Student: The target is gamma interferon inducible lysosomal thiol reductase (GILT) from Agaricomycetes.

Target sequence: MYLPLLTLLFVLVSASPHVPLVDQTASDRTFDSRVPVQLGVMSKCPDALLCESTFNEVLGKVGDKMDLSLVYVAKFDESEPDFGGIICKHGAEECAGNVQQLCIAKYASPDQWWNFVQCQNFEGTAQIGKPSVALKCAEAAQIDWNASGAGQCAGEDGSGKEDEGVDLLRKSVRLAHDLEVTKSCTIIINSRRVCVHDGTWKECEGGHTVNDFVRQINDEYDRLNSFRG

Starting nanobody: EVQLLESGGGEVQPGGSLRLSCAASGFILGTQVMSWYRQAPGKQREWVSVIGFNFREEYAESVKGRFTISRDNAKNTLYLQMSSLRAEDTAVYYCVRFRGSGFPDNEPNVDYWGQGTLVTVKP

The predicted pose of the binder on its target:
Amino acid sequence: MYLPLLTLLFVLVSASPHVPLVDQTASDRTFDSRVPVQLGVMSKCPDALLCESTFNEVLGKVGDKMDLSLVYVAKFDESEPDFGGIICKHGAEECAGNVQQLCIAKYASPDQWWNFVQCQNFEGTAQIGKPSVALKCAEAAQIDWNASGAGQCAGEDGSGKEDEGVDLLRKSVRLAHDLEVTKSCTIIINSRRVCVHDGTWKECEGGHTVNDFVRQINDEYDRLNSFRG
Amino acid sequence: EVQLLESGGGEVQPGGSLRLSCAASGFILGTQVMSWYRQAPGKQREWVSVIGFNFREEYAESVKGRFTISRDNAKNTLYLQMSSLRAEDTAVYYCVRFRGSGFPDNEPNVDYWGQGTLVTVKP
């Protein structure tokens, strides 16, 4: 077989009656809807670190089809003076860690945010929430803590006690409550709870491997974009 | 059933402020990409602002620094705080829900529109 088959492929490009008008129109830019994915977490929870490690692999496979966010599990107690009356299961450092992650999520790019979270997780649950660790992990993620706005949000020193960051925490905890998320980690794909890790994998009817989550995200992506044919 | 109901429109002087509200029902607002669009008399609808899943906000250049999008998950309500209003801000303002997530100005990804609320900035 002669290499002119590649030359015939060049000619076939001009002869193909493909409908580029559907995928090349300037009006819509042919950009698909991505699947929203939330992990219900506590920043110092070992189950959260496991879920986030699992979803780091999922992102490596289907990250262009999904948008990942974290929703924080904690309790309201108006008698608590710190963190807007939020009580975190693993103490004040967990509330600080939650605020740090929320502020970075708001003010940094998605890639910078996830790198920041992964950096804190690599330091370990005992270190998450410490102001020095937040500043170190922001630098590692190439986030200018103060110039980005994260410093004003979470405290210039990374304390997690500034009003903006505490307000974000209250809103996130309320969202977790409205989603009926009570366990770190809870996995939500497009508003449906699909799995829980609380010591062991539970209520994971679609499976709980990386490939199981990839399949579920691919299926939902196809459903969300079926209107485009 | 999904419903989006805007309120808070009205007449205002130049330089004034208004807060628009959008009460959502039939879904949890905080799990969706939510947006504001507007349509001035005789013009096409245009994107104004969007709020995403990580509380990330984006704004059209024409309103950046003057408008603030926010949401109250407890009330299932989206807001648009408008300040330093100008005559060119006169329009019907629409609350919008996106199908999944996408680009801020990608109108084909909208799956629900509110009825709109009129904002008139007096000359």

Tutor: All structures and binding outcomes here are computer predictions, not measurements.

Student: Numbering each chain sequentially, what does R56T do in the binder's CDR2?

Tutor: R56 hydrogen-bonds to the backbone of target A108. With threonine, predicted affinity decreases, so the starting design remains the current lead. No reliable pose emerges, but threonine is probably too short to reach that backbone.

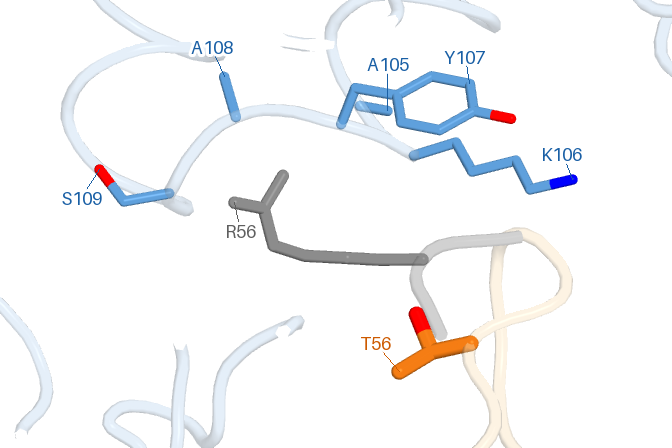
R56T near target A108 and S109, with the old side chain gray, the new one orange and target residues blue. These views use one predicted model apiece and draw its polar contacts as dashes; the text goes by what most predictions agree on, which may be fewer bonds.

Student: What about G100L, in CDR3?

Tutor: G100 lightly brushes target S33, R34, P36 and L224. The change is computed to be unfavorable and is dropped. The variant's placement is uncertain; a leucine may simply not fit where glycine, with no side chain, does.

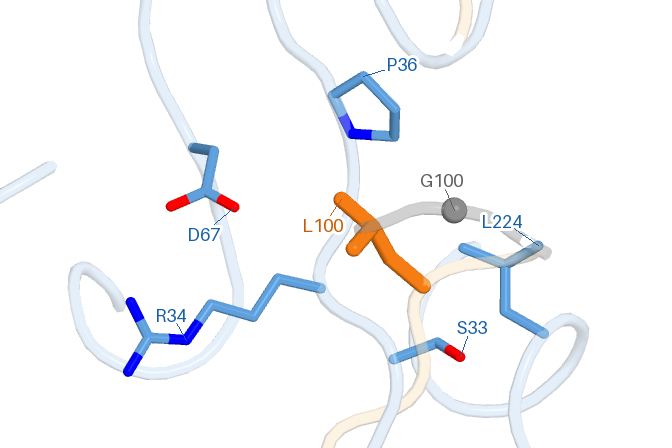
G100L laid onto the earlier design's pose, near target S33, R34, P36 and L224.

Student: And R99K, next door?

Tutor: R99 lies against target L224 and F227, and its backbone hydrogen-bonds to target S33. Predicted affinity is essentially unchanged, and R99 stays. Lysine only grazes S33 and L224, while binder S101 gains packing against target D67. Another long, flexible, positive side chain seems an adequate substitute.

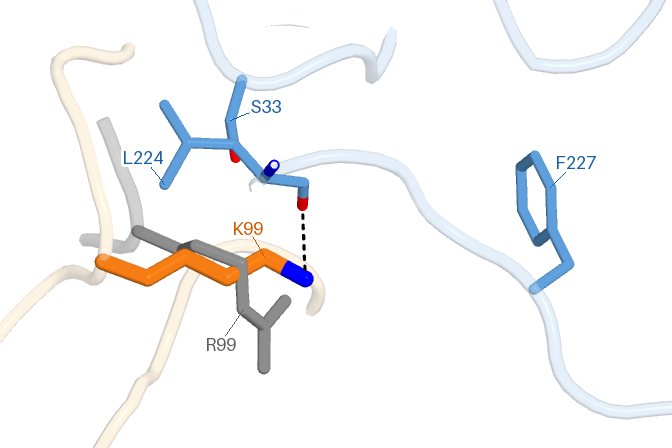
R99K beside target S33, L224 and F227.

Student: How does P108D, further along CDR3, fare?

Tutor: P108 makes only glancing contact with target F227. This variant outperforms in silico and becomes the current lead. The aspartate forms a salt bridge with target R228, a charge pairing unavailable to proline and a likely source of the gain. Binder I28 and S101 also settle against target D178 and D67, respectively.

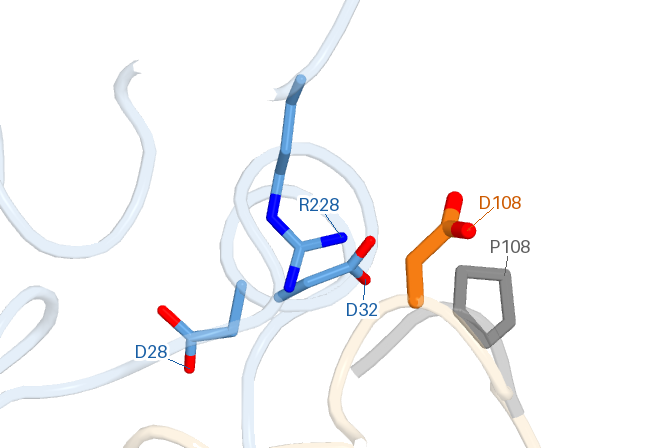
P108D with target D28, D32 and R228.

Student: With D108 in place, what does F53W do?

Tutor: F53, in CDR2, rests on target P36 and D67. The variant is a poorer predicted binder and is set aside. Tryptophan instead lies against target S69 and hydrogen-bonds to it, and the pose shifts. Binder N54 loses its own contact with S69, while binder N109 gains a hydrogen bond to the backbone of target F31. The larger ring may force a less suitable fit.

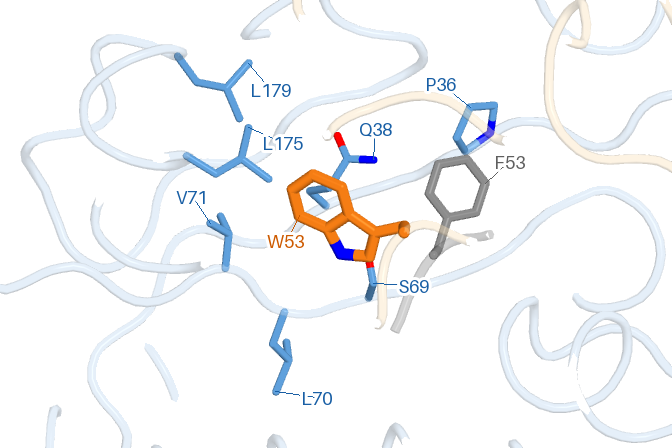
F53W near target P36, Q38 and S69.

Student: What happens with R99Y?

Tutor: In the current lead, R99 contacts target L224 and F227 and sits near the like charge of target R228. Predicted affinity decreases sharply, so arginine stays. Tyrosine yields no dependable pose. Since lysine is tolerated, the site may need flexibility or positive charge, and a rigid, neutral ring offers neither.

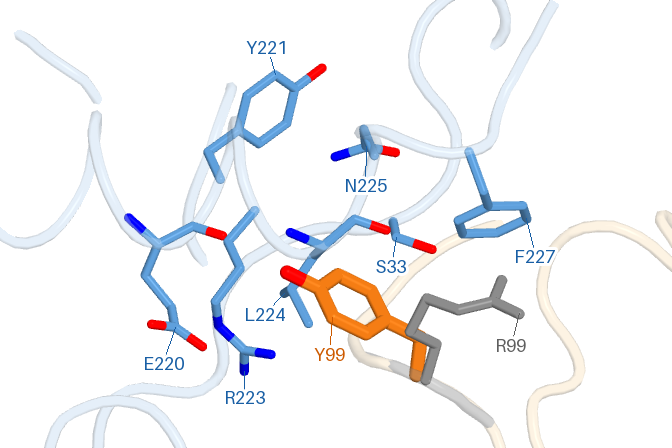
R99Y laid onto the earlier design's pose, near target S33, L224 and F227.

Student: And E58Y, in CDR2?

Tutor: E58 just skims target V19, P20 and V22. The predicted effect is negative, and glutamate is kept. The complex cannot be modelled with confidence, and such faint original contacts do not explain the loss.

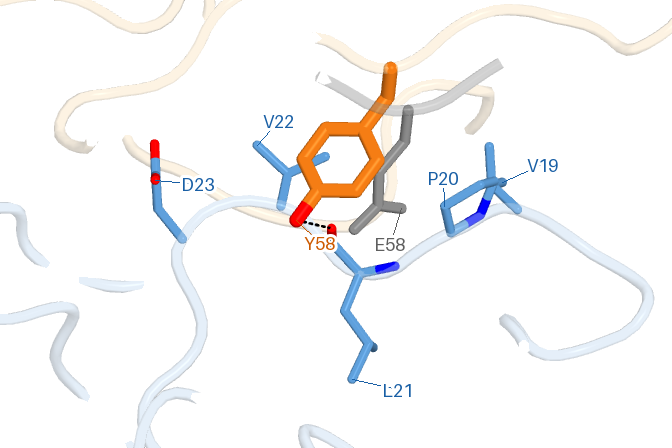
E58Y alongside target V19, P20 and V22.

Student: What does N54V do in the same loop?

Tutor: N54 nestles against target S69 and A105. Valine underperforms by a wide margin in silico and is not adopted. Its contacts are uncertain, but it replaces a polar amide with a branched hydrocarbon, which may suit neither the site nor the loop's shape.

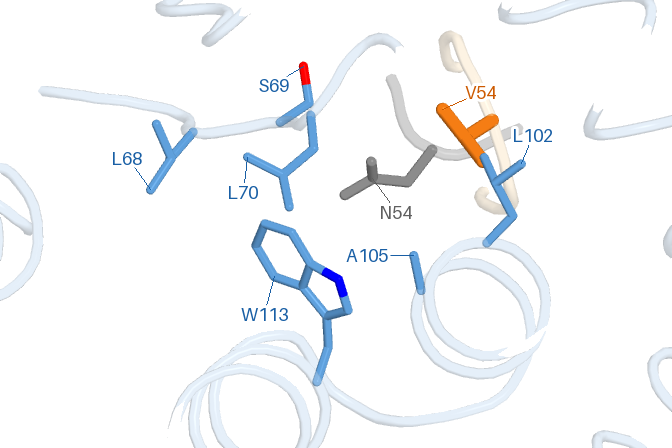
N54V laid onto the earlier design's pose, near target S69, A105 and W113.

Student: How does R99K behave now that the binder carries D108?

Tutor: R99 still leans on target L224 and F227, close to target R228. The computed effect is again about neutral, so the current lead stands. Lysine loses that packing and remains near the like charge. The pose shifts, with binder F103 meeting target T30 and binder N54 leaving target S69; these gains and losses may roughly cancel.

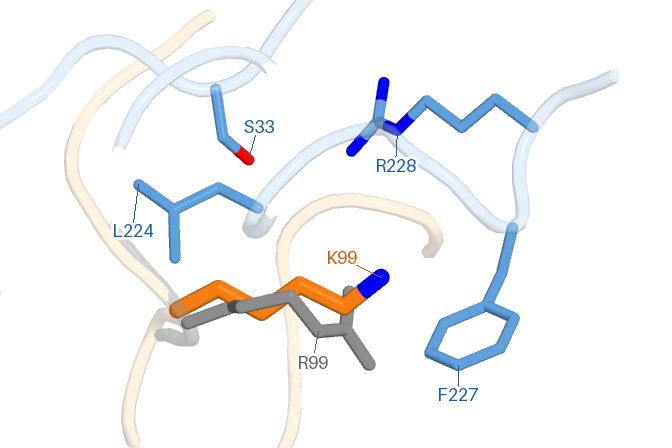
R99K with target S33, L224, F227 and R228.

Student: What about N109D, in CDR3?

Tutor: N109 hydrogen-bonds to target S33 and R228. The change is computed to be strongly unfavorable and is discarded, with no trustworthy pose. Aspartate might seem a natural partner for arginine, but its side chain cannot donate a hydrogen bond as asparagine's does, and it may be repelled by nearby target D32.

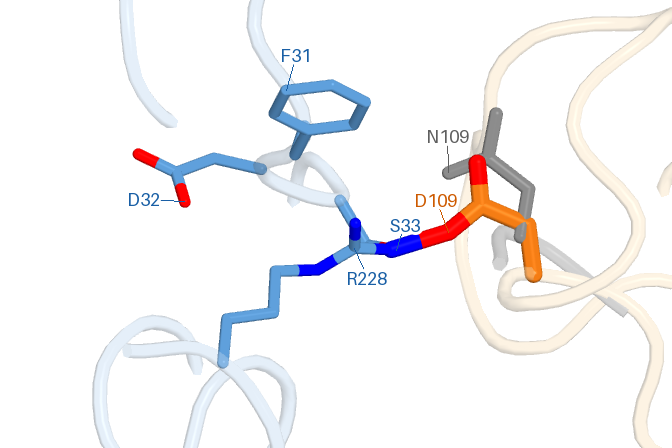
N109D near target F31, D32, S33 and R228.

Student: And T31A, in the binder's CDR1?

Tutor: T31 sits against target L179. Predicted affinity increases greatly, making P108D + T31A the current lead. Alanine has only light contact with target Q38, L175, L179 and S191, but binder I28 now reaches L179 and binder R56 meets target K106. Trimming this side chain plausibly lets other residues seat more closely.

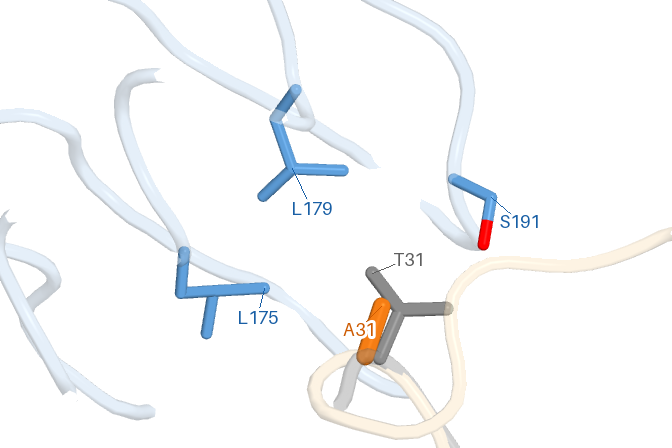
T31A beside target L175, L179 and S191.

Student: What does N54L do on that background?

Tutor: N54 still touches target S69 and A105. The variant is a far poorer predicted binder, so asparagine remains. No convincing pose is found. Together with valine, leucine suggests that a hydrophobic side chain cannot replace asparagine's polarity or backbone preferences here.

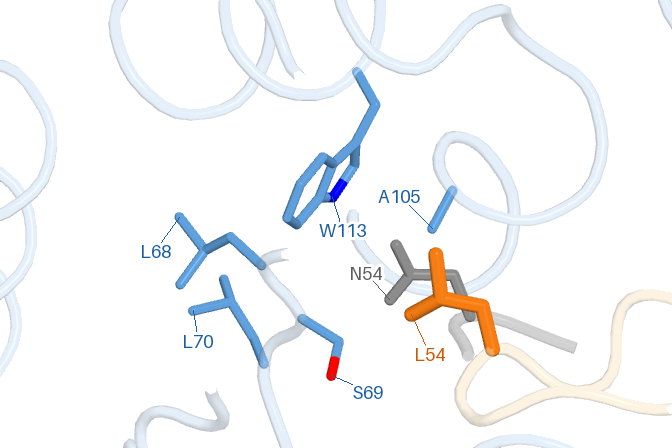
N54L near target S69, A105 and W113.

Student: How about N109G?

Tutor: N109 has its hydrogen bonds to target S33 and R228. The predicted effect is strongly negative, and the change is dropped. Glycine scarcely reaches S33, though binder N106 gains contact with target F31. As neither glycine nor aspartate substitutes, the amide's particular hydrogen bonding probably matters.

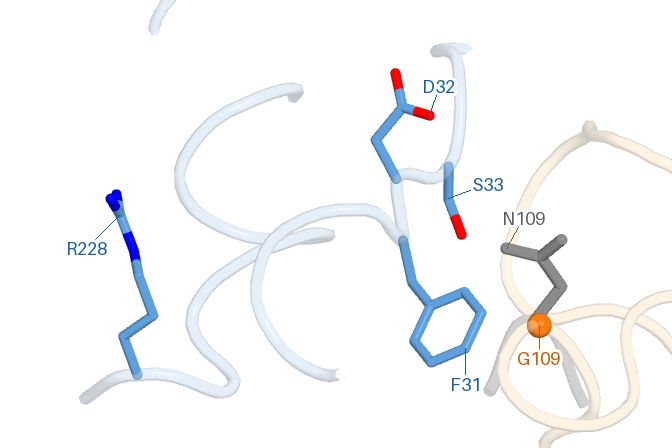
N109G with target F31, D32, S33 and R228.

Student: What happens with F53L?

Tutor: F53 lies against target P36 and D67. The variant is a better predicted binder, and the current lead becomes P108D + T31A + F53L. Leucine keeps the P36 contact and gives up D67, while binder R56 no longer rests on target K106. Given tryptophan's result, a smaller hydrophobic group seems to fit better beside the proline ring.

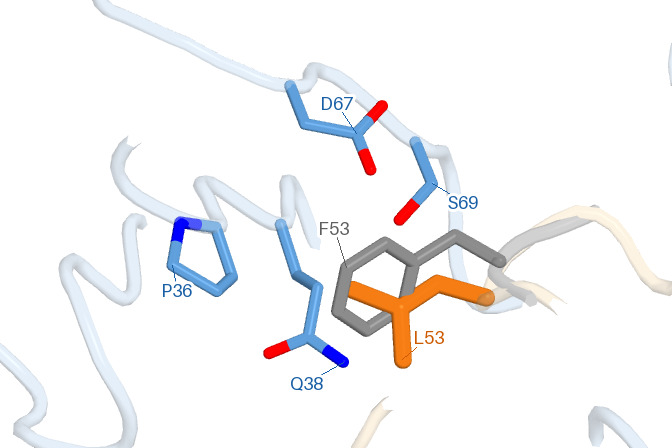
F53L near target P36, Q38, D67 and S69.

Student: And E58D?

Tutor: E58 now makes marginal contact with target P17 and H18. Aspartate underperforms in silico and is not kept. It grazes target T25 in a shifted pose, where binder V50 also meets T25, and binder L53 contacts target Q24 and hydrogen-bonds to it through its own backbone. Meanwhile binder R56 loses a hydrogen bond to the backbone of target A105, and binder F103 and D108 lose their packing on target T30 and F227, respectively. That trade may be costly, though why this position prefers glutamate is unclear.

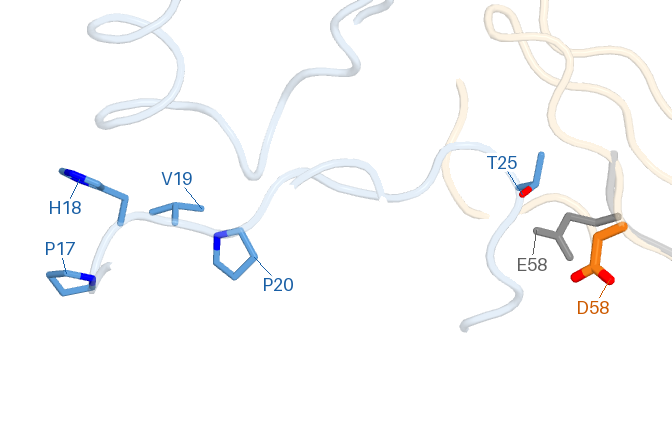
E58D alongside target P17, H18 and T25.

Student: What does N54L do with L53 beside it?

Tutor: N54 again contacts target S69 and A105. Predicted affinity decreases steeply, leaving the current lead in place. Leucine keeps both contacts and adds target W113, but the pose moves. Binder F55 comes off target K106, binder R56 loses its bond to the backbone of target A105, and the backbone of binder R71 loses its bond to target K171. Here, replacing the amide appears to add local packing at the expense of the surrounding interface.

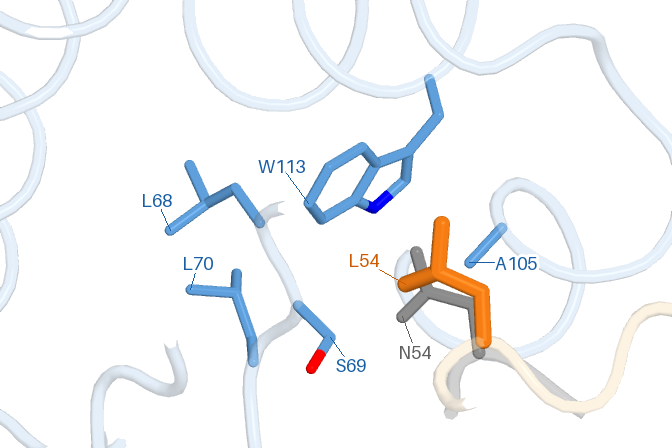
N54L with target L68, S69, L70, A105 and W113.

Student: Which design comes out best overall?

Tutor: The one carrying T31A + F53L + P108D. It is a far better predicted binder than the start, and its interface is modelled with confidence.

Final sequence: EVQLLESGGGEVQPGGSLRLSCAASGFILGAQVMSWYRQAPGKQREWVSVIGLNFREEYAESVKGRFTISRDNAKNTLYLQMSSLRAEDTAVYYCVRFRGSGFPDNEDNVDYWGQGTLVTVKP

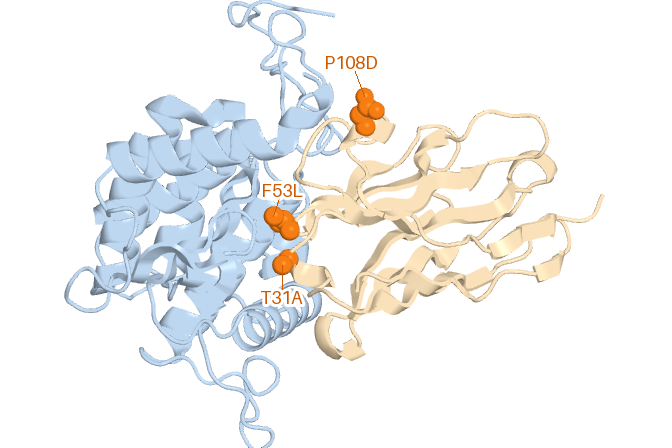
The whole final complex, with the target pale blue, the binder pale orange and the side chains changed by T31A + F53L + P108D as orange spheres.

Student: So what does this target want from a binder?

Tutor: The predictions favor an interface carried mainly by CDR2 and CDR3. In CDR2, they favor a medium-sized hydrophobic residue at 53 against target P36, asparagine at 54 against target S69 and A105, and a long hydrogen-bond donor, R56, reaching the backbone of target A105 and A108. Binder F55 lies against target L102, K106, L168 and K171, and binder E57 forms a salt bridge with K106, though no variant tests either position.

In CDR3, they favor a long, flexible, positive residue at 99 near target L224 and F227, glycine at 100, and an amide at 109 for target S33 and R228. Aspartate is preferred to proline at 108, although in the final model it rests on target F227 without its earlier salt bridge. Binder S101, hydrogen-bonded to target R34 and D67, and binder F103, against target P20 and R29 to F31, are also part of the interface but are not varied. In CDR1, the predictions favor a small residue at 31, with binder I28 lying against target D178 and L179.

They argue against bulk at binder position 100, tryptophan at 53, tyrosine at 99, valine or leucine at 54, threonine at 56, and losing the amide at 109. Even the lightly engaged E58 is computed to do better than tyrosine or aspartate, so sparse contacts do not mean a position is free to change.